# Fitting a nanobody to a DUF1488 family protein

This site on a DUF1488 family protein from Burkholderiales poses a mixed chemical problem: a valine and two prolines lie among several acidic side chains and an arginine. A binder must cover the nonpolar patch without stripping water from charges it cannot pair.

Target sequence: MAQDTPPERSQDVLHDVRIGDFAGRDGVYFNAGLAWSHRKFVVTRDALEKLDDAVLPSPEYIHLAFDKHVKKISEKVVNILSVGAHVGNPIVLQASDFEH

Starting nanobody: QVQLVESGGGLVQAGGSLRLSCAASGSSISGYYVGWYRQAPGKQRDFLAVINGGGKTNYADSVKGRFTISRDNAKNTAYLQMNSLKVEDTAVYYCAAWRSTSLYPDYWGQGTQVTVSS

Folding the sequences together gives this model.
Amino acid sequence: MAQDTPPERSQDVLHDVRIGDFAGRDGVYFNAGLAWSHRKFVVTRDALEKLDDAVLPSPEYIHLAFDKHVKKISEKVVNILSVGAHVGNPIVLQASDFEH
Amino acid sequence: QVQLVESGGGLVQAGGSLRLSCAASGSSISGYYVGWYRQAPGKQRDFLAVINGGGKTNYADSVKGRFTISRDNAKNTAYLQMNSLKVEDTAVYYCAAWRSTSLYPDYWGQGTQVTVSS
């Protein structure tokens, strides 16, 4: 089987997006890669509520907020992957990660 | 632990207004999400409005601009102000409460009937 095809290193790609609540971390889980770094992430419901400035009462609303703000989330993800400092698996993006 | 009781339902003419109350007992719900839902016979329960502990809100598109959710934490109570009522708003209305660690409501009231006549 050709499972070991060369990994894609040309761009940051968000994939495997899903809603989850594993270990009390409600939010959107996804994978992202940049060159040699490929990590799992969660953006928490609280982070998405801050980004959307709205209460997100169900998984449908959580997913819509993620989609609406995916550009800003991707910018944060790229910054994290570029720096290369990583704590935790998944990497948790909280409301404080989107403060300015 | 938390009991929710709705009140304020009744019969109203189309174009009219009603204010529903959701009184909580057993524990404070000041940090909880509080939501309003409705269910017409044979239909699924529909989300209408939600308010969090900090007072931020969200609404279903079908009621945005006509319904307003609010809360009074000192009275352990949430409200739904319904204006410009339509016959299609006829349903049993439920309040619900949950903590931010839940994807769906933990506590439900028994419901209050709203009937809108033309």

All structures and changes in binding described here come from prediction, not measurement. Numbering is sequential along each chain, and residues belong to the nanobody unless marked as the target's.

## 1. Asn52Val, Lys56Trp and Asn58Tyr

All three original CDR2 residues touch target Val55. Asn58 also hydrogen-bonds to its backbone, and Lys56 forms a salt bridge with target Asp53.

The candidate is predicted to bind worse than the starting design. No reliable pose emerges, but trading two polar interactions for bulky rings may be responsible.

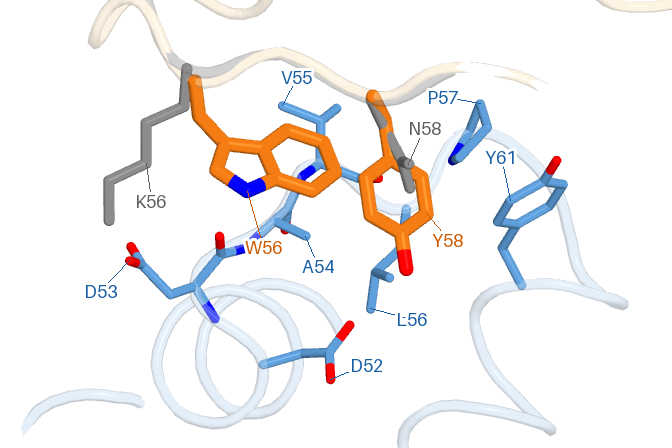
Asn58Tyr and Lys56Trp are overlaid on the earlier pose, with old side chains gray, new ones orange and target residues, including Asp53 and Val55, blue. Only one of the repeated predictions is pictured each time, with dashes for its possible hydrogen bonds; a bond that most other predictions lack is treated as absent in the text.

## 2. Lys56Arg, Asn58Arg and Trp98Val

Arginines replace two partners of target Val55, while valine replaces the CDR3 tryptophan resting on target Pro57.

Predicted affinity is lower than at the start, and the binding geometry is uncertain. Aromatic rings stack well against proline, so the small valine may leave that surface poorly covered.

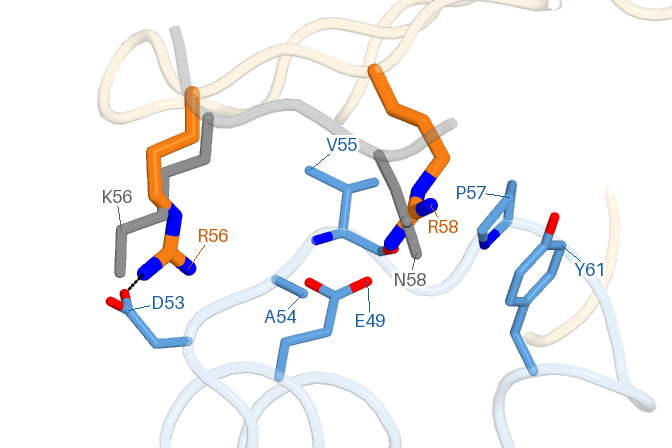
Asn58Arg and Lys56Arg appear with target Glu49, Asp53 and Val55.

## 3. Lys56Ile, Asn58Ile and Leu103Trp

Isoleucines replace the polar partners of target Asp53 and Val55. Leu103, which meets target Asp21, Asp26 and Pro59, grows to tryptophan.

This candidate comes out behind the start in the prediction. Its contacts are unresolved, though isoleucine's side chain cannot hydrogen-bond as asparagine's does.

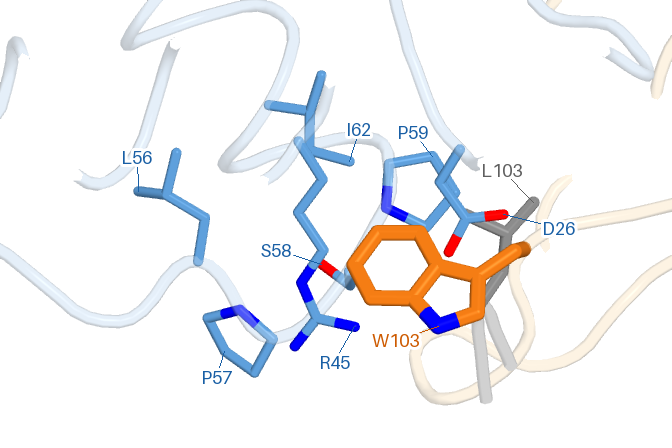
Leu103Trp is shown with target Asp26, Pro59 and Ile62.

## 4. Ser102Pro, Leu103Ile and Tyr104Arg

In CDR3, the Ser102 backbone hydrogen-bonds to target Arg45, while Leu103 and Tyr104 lie against target Pro59.

Changing all three is predicted to destabilize the starting complex. With no dependable pose, one can only suspect that proline distorts the loop or that the tyrosine ring is missed.

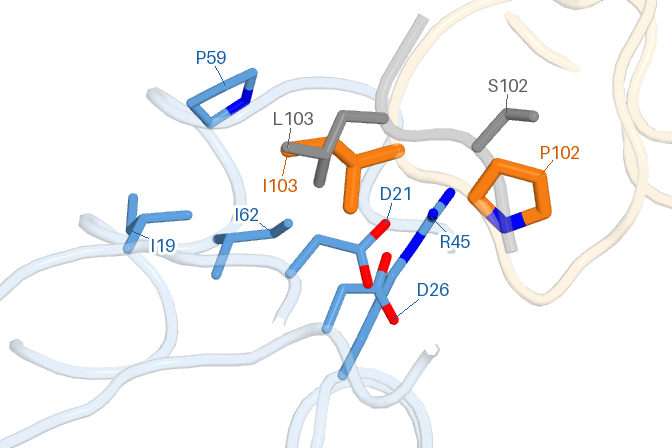
Leu103Ile and Ser102Pro appear with target Arg45 and Pro59.

## 5. Thr57Gly and Ser100Thr

Thr57 only grazes target Ala54 and Val55, and Ser100 bonds through its backbone to target Arg45.

The pair is predicted to bind worse than the start and cannot be placed reliably. The old contacts do not explain why.

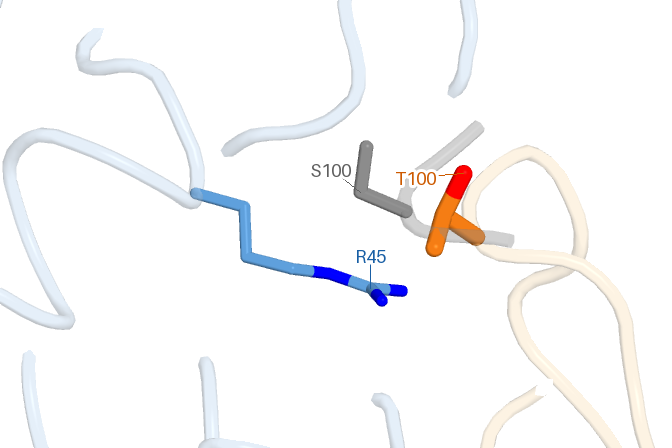
Ser100Thr is drawn with target Arg45.

## 6. Tyr33His, Asn58Asp and Ser100Asp

Tyr33 in CDR1 hydrogen-bonds to target Glu49 and touches target Arg45 and Val55, the respective partners of Ser100 and Asn58.

Predicted affinity falls below that of the start, with no trustworthy pose. Two extra negative charges plausibly suit this acidic surface poorly.

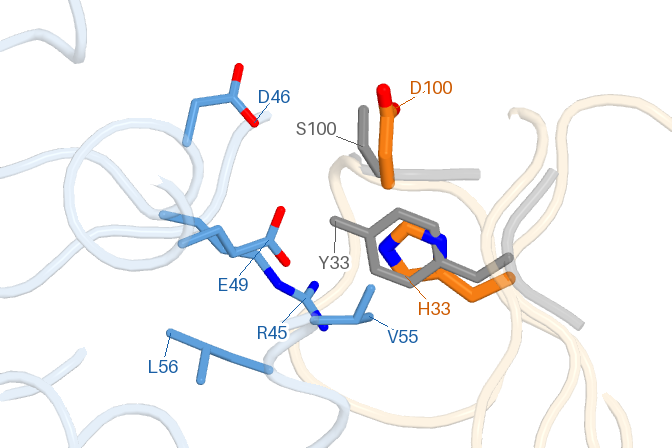
Tyr33His and Ser100Asp appear with target Arg45, Asp46 and Glu49.

## 7. Val50Phe and Trp98Tyr

Both original residues sit against target Pro57, and Val50 also reaches target Val55.

In the prediction, the candidate trails the start. Its placement is unclear, but phenylalanine may crowd a space that fits valine, and tyrosine offers less surface than tryptophan.

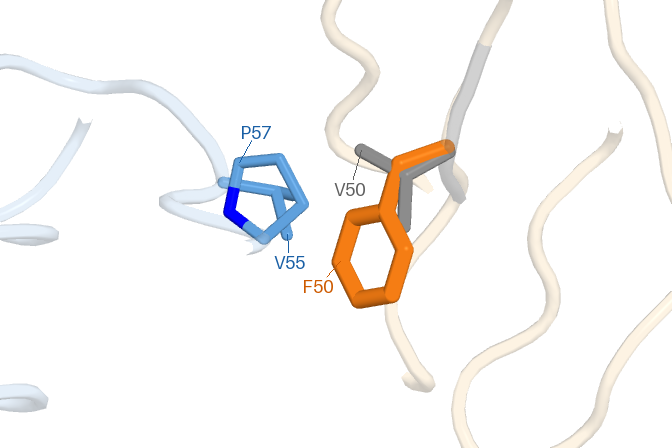
Val50Phe is overlaid on the earlier pose with target Val55 and Pro57.

## 8. Lys56Met, Thr57Asn and Thr101Lys

Lys56 pairs with target Asp53 and touches target Val55. Thr57 skims target Ala54 and Val55, and Thr101 scarcely reaches target Asp26.

Predicted affinity is much higher, making this the best design so far, and all three mutations carry forward. Met56 lies along target Asp53, Ala54 and Val55, while Asn57 forms a backbone-to-backbone hydrogen bond with that valine. Lys101 touches target Gly24 and bonds through its backbone to target Arg45. Broader packing and new backbone bonds probably outweigh the lost salt bridge, although no single mutation can be credited.

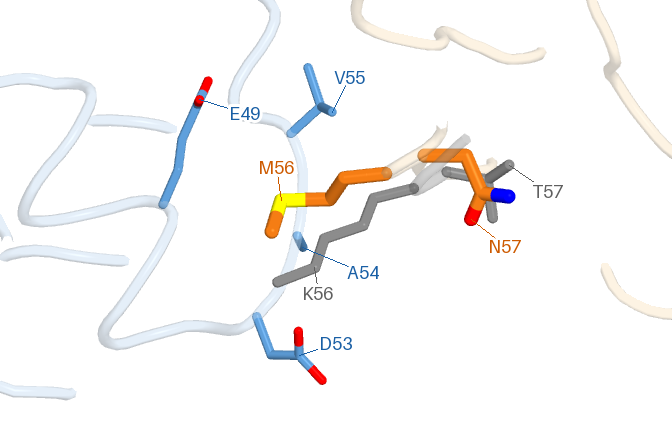
Lys56Met and Thr57Asn are shown with target Asp53, Ala54 and Val55.

## 9. Ser102Thr and Tyr104Ser

Ser102, whose backbone holds target Arg45, gains a methyl group. Tyr104 gives up the ring covering target Pro59.

The candidate is predicted to bind far worse than candidate 8 and has no convincing pose. Uncovering the proline is a plausible cause.

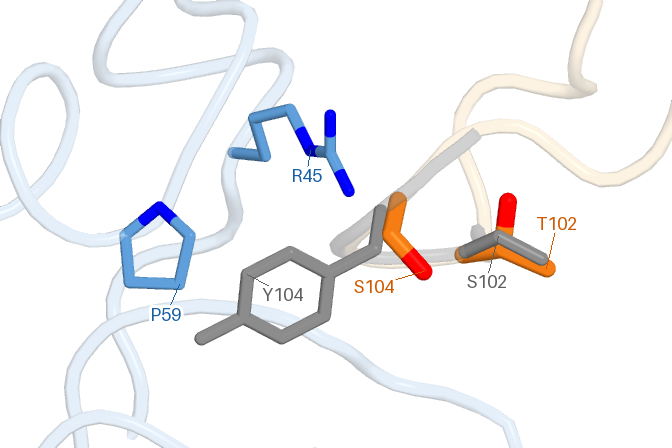
Ser102Thr and Tyr104Ser appear with target Arg45 and Pro59.

## 10. Tyr59Lys, Leu103Ile and Tyr104Asp

Tyr59 brushes target Tyr61. Leu103 now contacts target Ile19 and shares target Pro59 with Tyr104.

These mutations are predicted to destabilize the complex greatly relative to candidate 8. The new contacts are unknown, but aspartate again removes the ring at 104 and may be repelled by the acidic site.

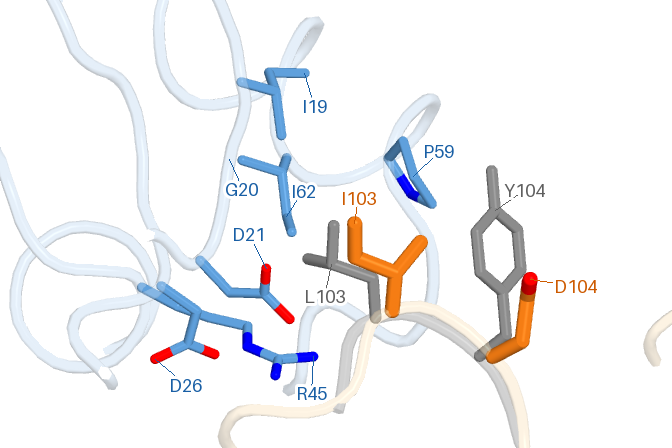
Leu103Ile and Tyr104Asp are overlaid on the earlier pose with target Ile19, Asp21 and Pro59.

## 11. Asn58Tyr and Ser102Leu

Asn58 touches target Ala54 and Val55, bonding to the latter's backbone, while Ser102 engages target Arg45.

The prediction puts this candidate far behind candidate 8, without a settled pose. Tyrosine is probably too long to reproduce asparagine's hydrogen bond, though leucine may also contribute.

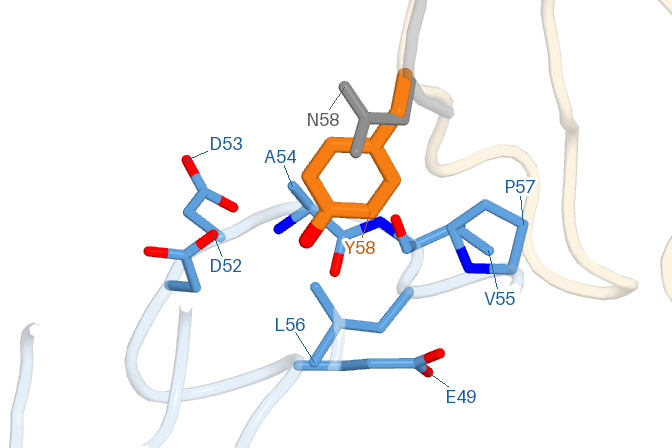
Asn58Tyr is overlaid on the earlier pose with target Ala54 and Val55.

## 12. Asn52Leu, Met56Pro and Ser102Arg

Asn52 touches target Val55, Met56 spans target residues 53 to 55, and Ser102 bonds to target Arg45.

Predicted affinity drops far below that of candidate 8, and the geometry is unresolved. Proline could disturb the neighboring backbone bond, while the new arginine could repel target Arg45.

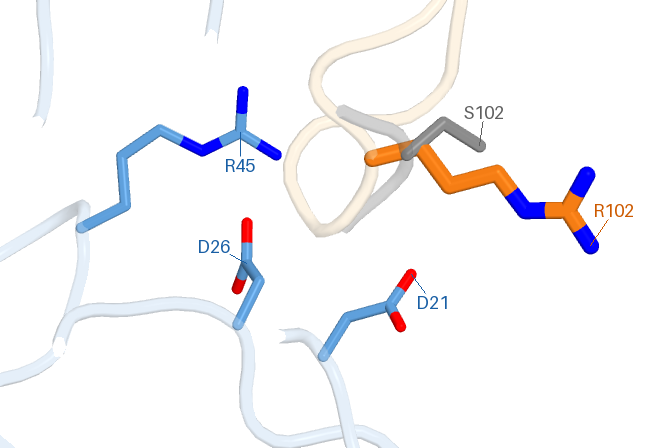
Ser102Arg is overlaid on the earlier pose with target Asp21, Asp26 and Arg45.

## 13. Val50Ile, Asn52Asp and Lys101Ser

Val50 and Asn52 both meet target Val55, and Lys101 contacts target Gly24 and Arg45.

This candidate is predicted to bind much worse than candidate 8. No firm pose shows why, but adding an acid while removing a lysine probably weakens attraction to the negative surface.

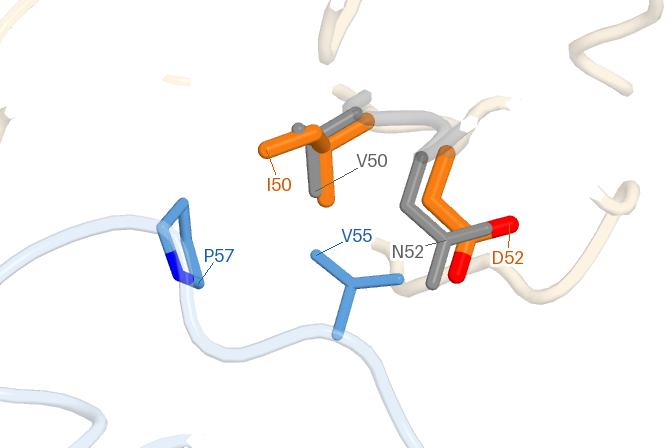
Val50Ile and Asn52Asp are drawn with target Val55 and Pro57.

## 14. Tyr33Arg and Ser102Thr

Tyr33 hydrogen-bonds to target Glu49 and leans on target Val55. Ser102 makes its backbone bond to target Arg45.

The pair is predicted to stabilize the complex greatly over candidate 8, and both mutations are kept in the best design so far. Arg33 forms salt bridges with target Asp46 and Glu49 while lying against target Arg45 and Val55. Thr102 retains the backbone bond, and Met56 now also reaches target Glu49.

The two salt bridges likely outweigh repulsion from nearby target Arg45, though neither mutation is tested alone. Threonine's fit here also suggests that Tyr104Ser was the problem in candidate 9.

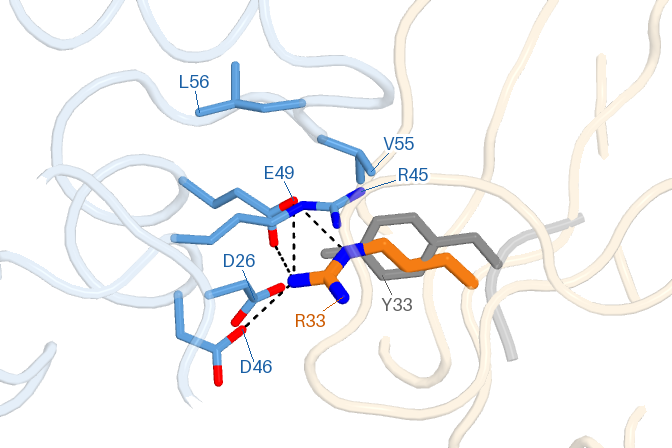
Tyr33Arg appears with target Arg45, Asp46, Glu49 and Val55.

## 15. Val50Pro and Asn52Asp

Val50 contacts target Val55 and Pro57, and Asn52 helps cover the same valine.

Against candidate 14, predicted affinity is far lower, with no credible pose. Proline may disrupt the binder's strand, and burying aspartate against valine is typically costly.

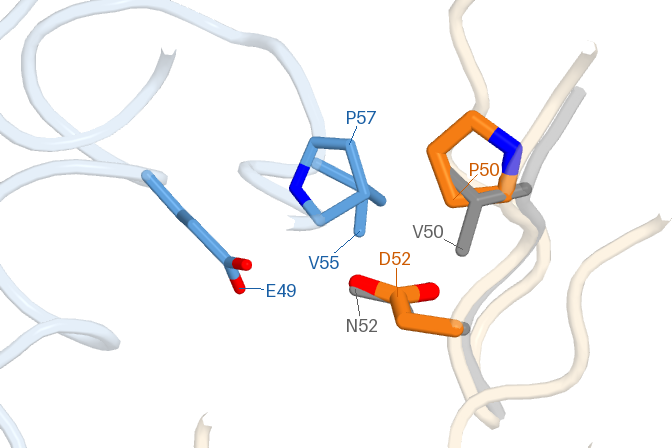
Val50Pro and Asn52Asp are overlaid on the earlier pose with target Glu49, Val55 and Pro57.

## 16. Asn52Asp, Tyr59Asn and Thr102Pro

Asn52 rests on target Val55, Tyr59 lightly contacts target Tyr61, and Thr102 bonds to target Arg45.

The candidate comes out far behind candidate 14 in the prediction. Asp52 and Asn59 keep similar contacts, but Pro102 loses the backbone bond, and target Arg45 bonds to the backbones of Ser100 and Lys101 instead. Arg33 loses its contact with that arginine and its bridge to target Asp46, while Asn58 stops packing against target Val55. A reshaped loop or the added charge may therefore disturb residues that were never mutated.

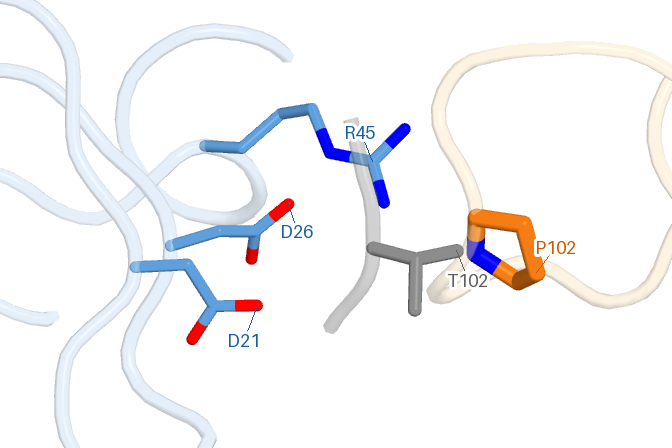
Thr102Pro is shown with target Asp21, Asp26 and Arg45.

## 17. Asn52Ile, Thr102Ser and Tyr104Leu

The original residues contact target Val55, Arg45 and Pro59, respectively.

Binding is predicted to be much worse than for candidate 14, and the pose is uncertain. Serine supported the backbone bond in earlier designs, so suspicion falls more on the branched Ile52 or the missing ring at 104.

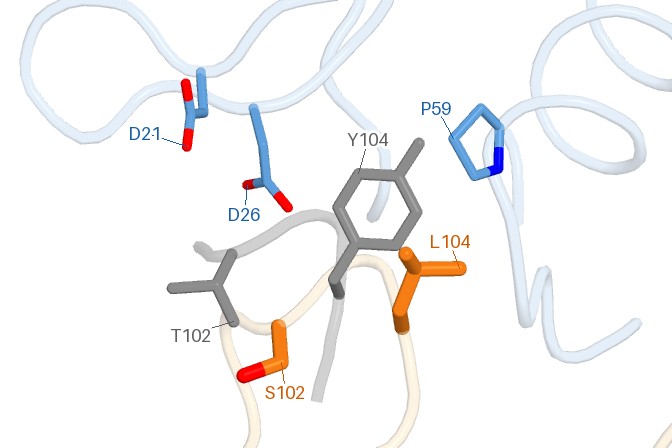
Thr102Ser and Tyr104Leu appear with target Asp21, Asp26 and Pro59.

## What the predictions favor

Candidate 14 is the best overall, with predicted affinity far above the start. It carries Tyr33Arg, Lys56Met, Thr57Asn, Thr101Lys and Ser102Thr.

Final nanobody: QVQLVESGGGLVQAGGSLRLSCAASGSSISGYRVGWYRQAPGKQRDFLAVINGGGMNNYADSVKGRFTISRDNAKNTAYLQMNSLKVEDTAVYYCAAWRSKTLYPDYWGQGTQVTVSS

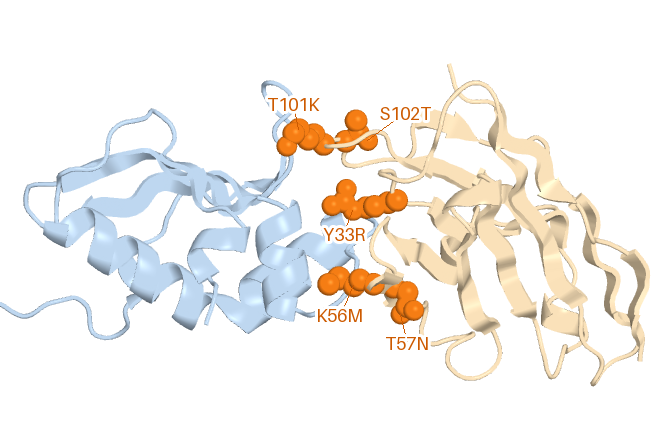
The final complex shows the target in pale blue, the binder in pale orange and the mutated side chains as orange spheres.

The predictions favor a binder that surrounds target Val55 with compact Val50 and Asn52, flexible Met56, and hydrogen bonds from Asn58 and the backbone of Asn57. They favor aromatic cover for the prolines: Phe47 and Trp98 on target Pro57, and Tyr104, helped by Leu103, on target Pro59. The charged region appears to suit a long, positive side chain at 33 that reaches target Asp46 and Glu49, lysine at 101 near target Asp26, and a small residue at 102 whose backbone meets target Arg45.

Because mutations always come in groups here, the cautions are patterns rather than isolated effects. The predictions disfavor added acids, prolines at contact positions, replacement of Asn52 or Asn58, and shrinking or removing the rings at 98 and 104.